The target is bacterial dihydrofolate reductase.

Target sequence: MILSVIVAVAENGVIGNAGRMPWHISEDLKRFKRITSGHPVVMGRKTFESLGSKPLPNRLNIVVTRNPEFTVPEGVVAVSSLEQVAEKYKDTAKEVFIIGGGEIYRQAVPLADKLYLTRIQAAPQGDTHFPEITADRWRMVWNETHPAAGETPAFEFTDYIRVGR

Starting minibinder sequence: MDVEFLAELADEYSNDFEAMRNVSILVIEHIDSDDDEKIDKLFSGLYDIGNPESPKEFIELYEEIS

Here is the predicted structure of the unmutated complex.
């Protein structure tokens, strides 16, 4: 199994808040769709609810929750831990994507093999942060810079592979 | 996907930008267009859902390009 994390993160590490977001990045949304299509996606309950409690098409949707009474639509899989996901795919060459939220990212990053970050040139206030990425553990293998345009801030796609444990 | 459901979901999550990005991911899964200007207008309407004219603009454009 290749465990991958995909996330959009501000310069100050913020990934979520209780405030309005004044911008959208359609290139980030297209990249998410392109990279994750055809692969299992793993998310927490709050992330699934923000998707309208509906599966993303063309992907196996896996929801991690400790609530045994949590129900999911047909075709969606509920598990109680990331360890259950790792056990399911341990003997496979499949790439499995962690798509959020903050608690699931916090648990996944220590285990992940790859990171796909969209780095947004903004510093909003927020209560949820993505873990710091350090060069002793992560090597950038690809990037693509996008300048600010209209109301869209500058952003960069950055891909990493794990190089230390 | 029911366009009014998507508009209501965006209104519910408009104050959490991680959640609003997830709503936007759900929306773009249903877009069948390569016209970047139309896509940008669509998401401008979605992100301004509290403005009286934005739900109409989002709905009309989504129905055109979904």

All structures and binding outcomes here are computed predictions, and none comes from an assay.

The first trial makes the binder swaps E18A and F43I. E18 grazes the target around I15 and G101, while F43 rests on target H24 and L29. There is reason to expect that the pair makes binding neither stronger nor weaker, so the starting sequence remains the working design. I43 keeps both partners, suggesting that a branched hydrocarbon can replace the ring, and A18 stays marginal.

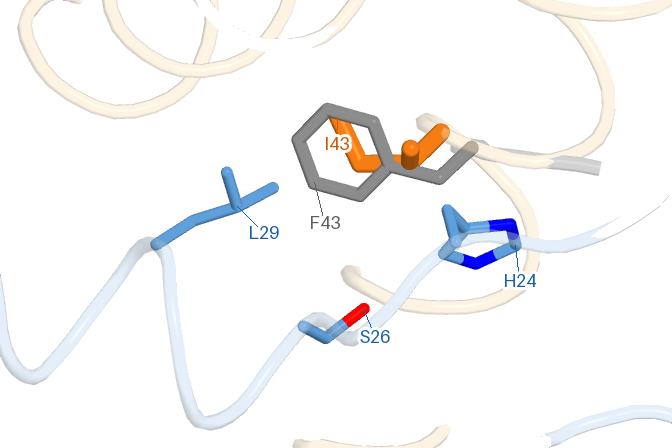
F43I is shown with target H24, S26 and L29, with the old side chain gray, the new one orange and target residues blue. Throughout, dashed lines are the polar contacts of just the one model drawn; the text follows the consensus of the predictions, so the two can differ.

The second trial combines Y13F and E29K. Binder Y13 lies against target E49 and S50, while E29 meets target K33 and P57 and forms a salt bridge with R59. The pair is predicted to impair binding severely. No reliable bound arrangement emerges, but lysine may be repelled by the target's positive K33 and R59. The lost tyrosine hydroxyl could also contribute.

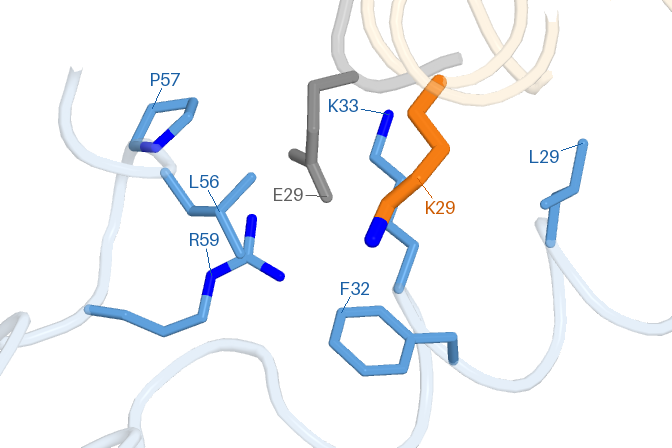
E29K is overlaid on the earlier pose, near target K33, P57 and R59.

Next come Y13D, at the position facing target E49 and S50, and D16E, where the aspartate skims target G16, N17 and G19. When it comes to these swaps, predicted binding gets much worse. The binder's placement is uncertain, although a new negative charge near target E49 is a plausible liability.

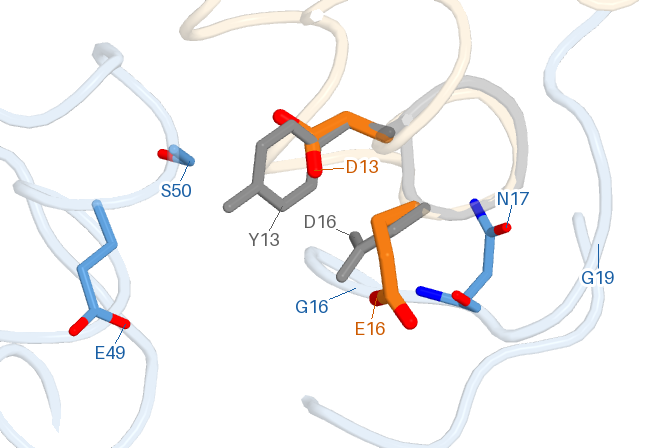
D16E and Y13D appear with target G16, N17, G19, E49 and S50.

The fourth trial replaces two rings with F17L and F43S. Binder F17 contacts target V14 through N17 and M21, and F43 covers target H24 and L29. On this prediction, the swaps would make binding weaker. L17 retains only target G16 and M21, and S43 only H24. Either smaller side chain probably buries less nonpolar surface.

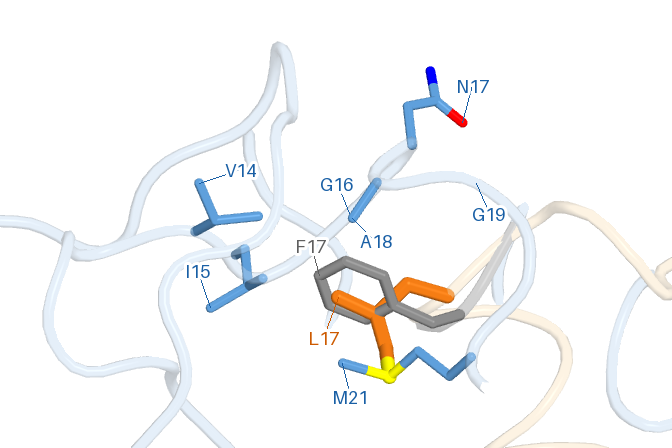
F17L is shown beside target V14 through G19 and M21.

The fifth trial pairs M1Y with N22L. Binder M1 touches target K54, while N22 hydrogen-bonds to target S50 and leans on L51. In silico, affinity declines relative to the working design. Y1 adds a hydrogen bond to the backbone of target P55, but L22 exchanges its old partners for target T47. Leucine's side chain cannot hydrogen-bond, which may account for the decline.

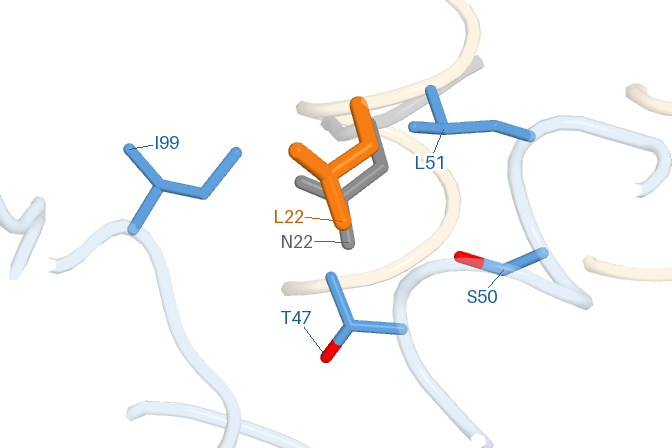
N22L sits among target T47, S50, L51 and I99.

I31W and I39V follow. Binder I31, in a loop, brushes target K33, and I39, in the third helix, contacts target K30. Binding can be expected to be neither stronger nor weaker. W31 finds no lasting partner, and V39 only grazes target H24 and S26. Binder D40 and S44 also lose hydrogen bonds, so the contacts do not readily explain the tolerance.

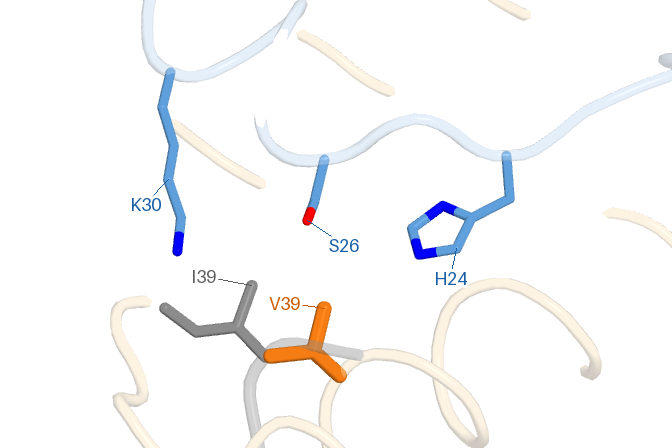
I39V is shown with target H24, S26 and K30.

The seventh trial makes I25V and D40M. Binder I25 nestles against target F32 and L56, and D40 hydrogen-bonds to target S26. This pair is worth a look because it impairs modelled binding with few contact changes. V25 keeps both partners, while M40 trades the hydrogen bond for contact with target H24. Looser filling by valine or the loss of a polar group could be responsible.

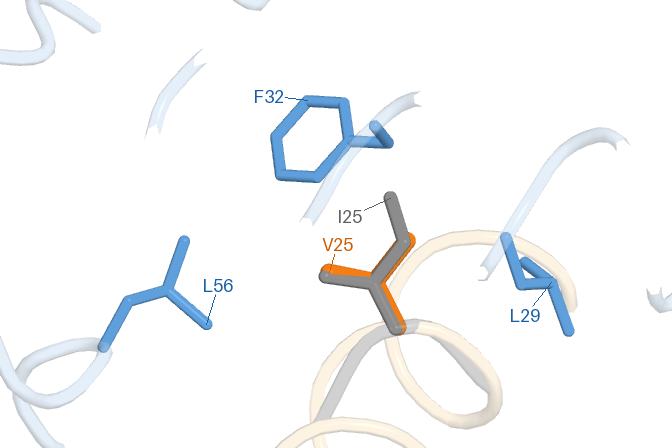
I25V faces target L29, F32 and L56.

The eighth trial introduces Y13T and I25M, where the old residues meet target E49 and S50, and F32 and L56, respectively. With these swaps, predicted binding gets worse. T13 makes no persistent contact, and M25 holds only target F32. Threonine may be too short, and flexible methionine may fit the hydrophobic patch less snugly than isoleucine.

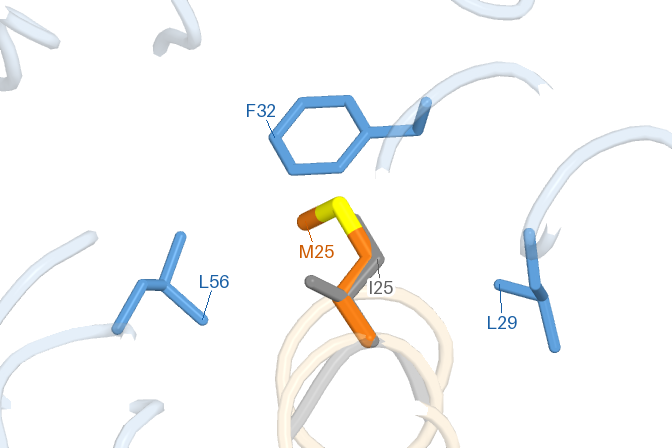
I25M is shown with target L29, F32 and L56.

The ninth trial joins L9E and I28M. Binder L9 lies over target G52, and I28 against target L29 and K30. On this prediction, binding would be weaker. M28 preserves its contacts, but E9 merely skims target E49, S50 and G52, and binder F5 loses target K54. A carboxylate near the target's acidic E49 seems the likelier cause.

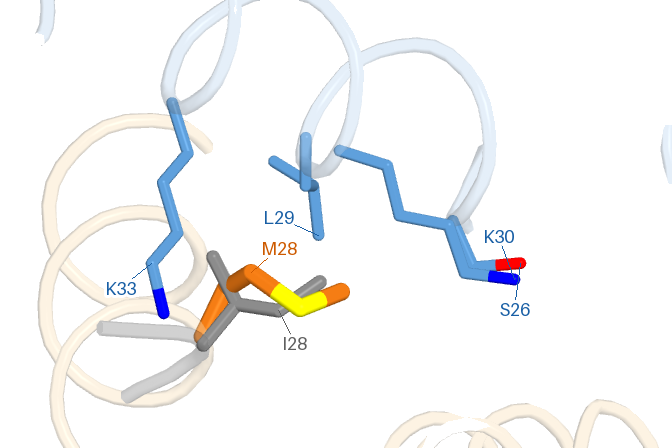
I28M appears beside target S26, L29, K30 and K33.

The tenth trial makes N15G and F17Y. Binder N15 shares a backbone hydrogen bond with target G19, and F17 lies along target V14 through N17 and M21. In silico, affinity is on par with the working design, still the starting sequence. G15 keeps the bond, which needs no side chain, and Y17 keeps all its partners except target I15, presumably because the ring is preserved.

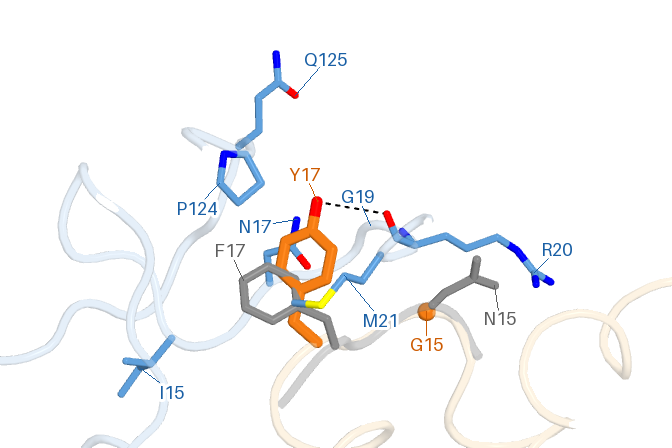
F17Y and N15G are shown near target I15, N17, G19, R20 and M21.

D16S and V23Y alter two lightly engaged binder residues, D16 beside target G16, N17 and G19, and V23 beside target S50. There is reason to expect far weaker binding. The complex cannot be modelled with confidence. Tyrosine might crowd its surroundings, or the aspartate might be needed to stabilize the start of the binder's second helix.

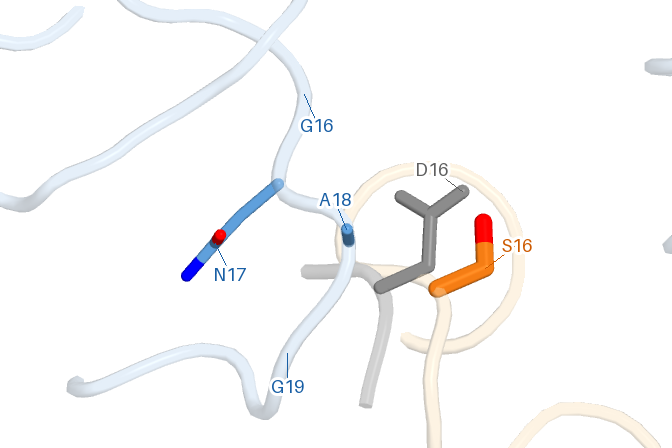
D16S is shown beside target G16 through G19.

The twelfth trial combines I39M and F43Y, where isoleucine touches target K30 and phenylalanine touches target H24 and L29. The combination impairs predicted binding. Y43 adds target S26, but M39 has no stable partner, and binder F5 and I25 lose target K54 and L56, respectively. The swaps may shift how the binder sits.

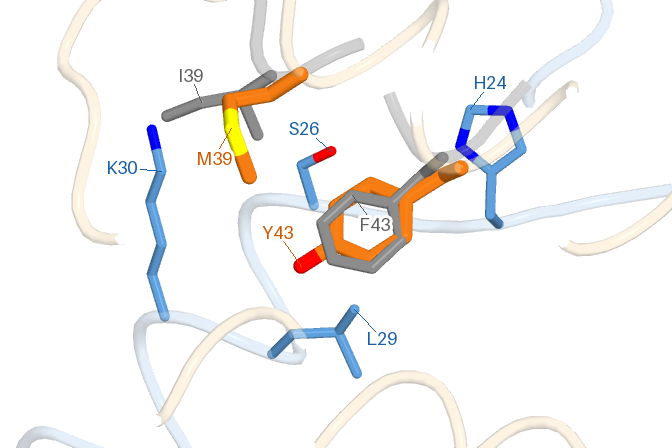
F43Y and I39M appear with target H24, S26, L29 and K30.

The thirteenth trial pairs F17Y with H30Y. Binder F17 contacts target V14 through N17 and M21, whereas H30 has no consistent partner. Here predicted binding gets better, and the variant becomes the working design. Y17 settles against target I15, M21 and W23 and makes a backbone hydrogen bond with N17, while Y30 brushes target P57. Binder S14 and Y47 gain hydrogen bonds to target R20. Since F17Y brings no gain alongside N15G, the benefit may depend on H30Y or on the combination.

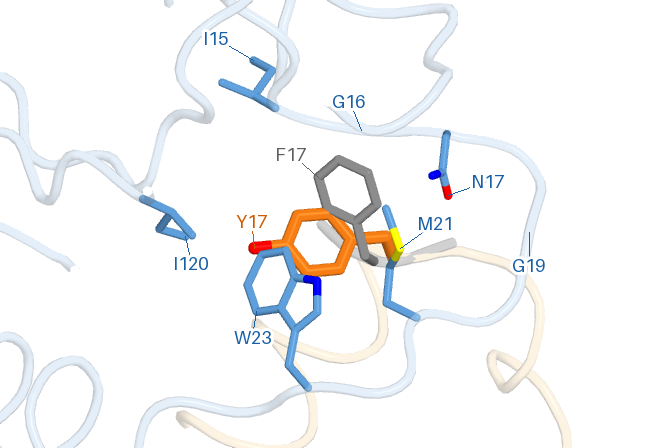
F17Y is shown among target I15, N17, M21 and W23.

On this new background come N15K and F43N. In the starting model, binder N15 bonds to the backbone of target G19, and F43 covers target H24 and L29. On this prediction, binding would be far weaker. No dependable structure results, but polar asparagine probably suits target L29 poorly, and lysine might be repelled by target R20.

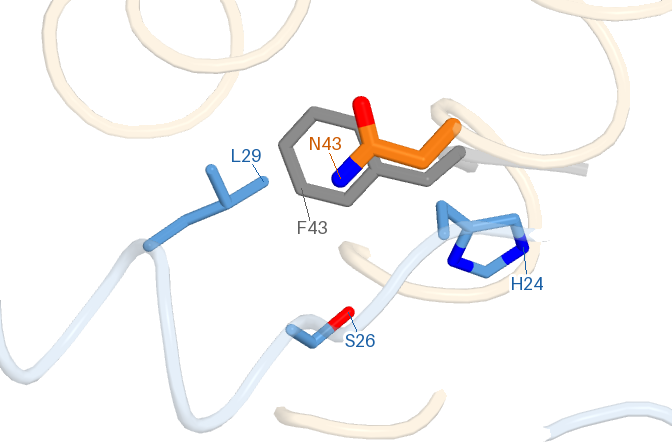
F43N is shown with target H24, S26 and L29.

The fifteenth trial makes Y13H and E29G. Binder Y13 contacts target E49 and S50, and E29 engages target K33, P57 and, through its salt bridge, R59. In silico, affinity improves over the working design, and both swaps are carried forward. H13 keeps target S50, while G29 hardly reaches its former partners. Binder L9, E18 and L26 gain target L51, G16 and K54, respectively, although N22 loses some packing. Smaller side chains may let the helices reseat, and the salt bridge appears dispensable.

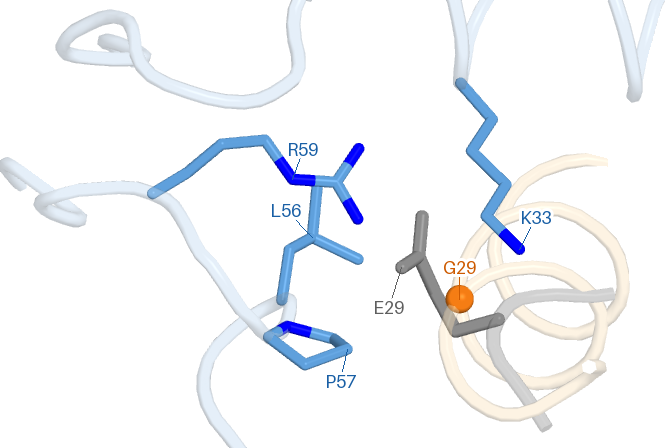
E29G appears beside target K33, L56, P57 and R59.

The sixteenth trial applies L9F and F43A. Binder L9 now rests on target L51 and G52, and F43 on target H24 and L29. There is reason to expect weaker binding, so neither swap is kept. F9 exchanges target L51 for S50, and A43 makes only glancing contacts. Lost hydrophobic cover at binder position 43 is a likely cause, though the larger F9 may contribute.

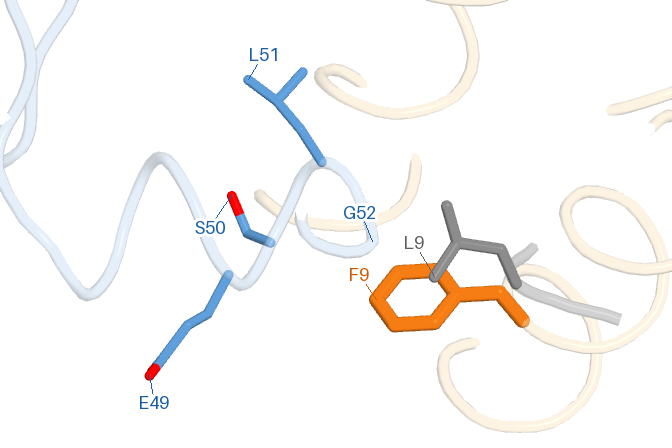
L9F is shown beside target E49 through G52.

The best design carries Y13H, F17Y, E29G and H30Y. It is predicted to bind far better than the starting sequence, with a confidently modelled interface.

Final sequence: MDVEFLAELADEHSNDYEAMRNVSILVIGYIDSDDDEKIDKLFSGLYDIGNPESPKEFIELYEEIS

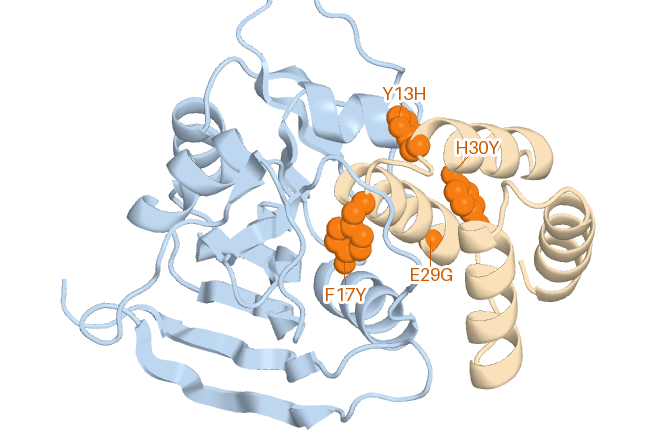
The final complex shows the target in pale blue and the binder in pale orange, with orange spheres marking Y13H, F17Y, E29G and H30Y.

The predictions favor a binder whose second helix carries much of the interface: an aromatic ring at 17 against target M21 and W23, isoleucine at 25 against target F32 and L56, and asparagine at 22 bonding to target S50. Binder R21 forms a salt bridge with target D28, though no swap tests it. On the flanking helices, they favor leucine at 9 over target L51 and G52, and phenylalanine or isoleucine at 43 against target H24 and L29. Tyrosines at 17 and 30 are favored as a pair, as are histidine at 13 and glycine at 29.

Because every swap has a companion, the cautions are inferences. The predictions disfavor acidic residues at binder positions 9 and 13 near target E49, lysine at 29 near target K33 and R59, and small or polar residues at binder position 43. Replacing binder D16 or adding bulk at 23 also appears risky.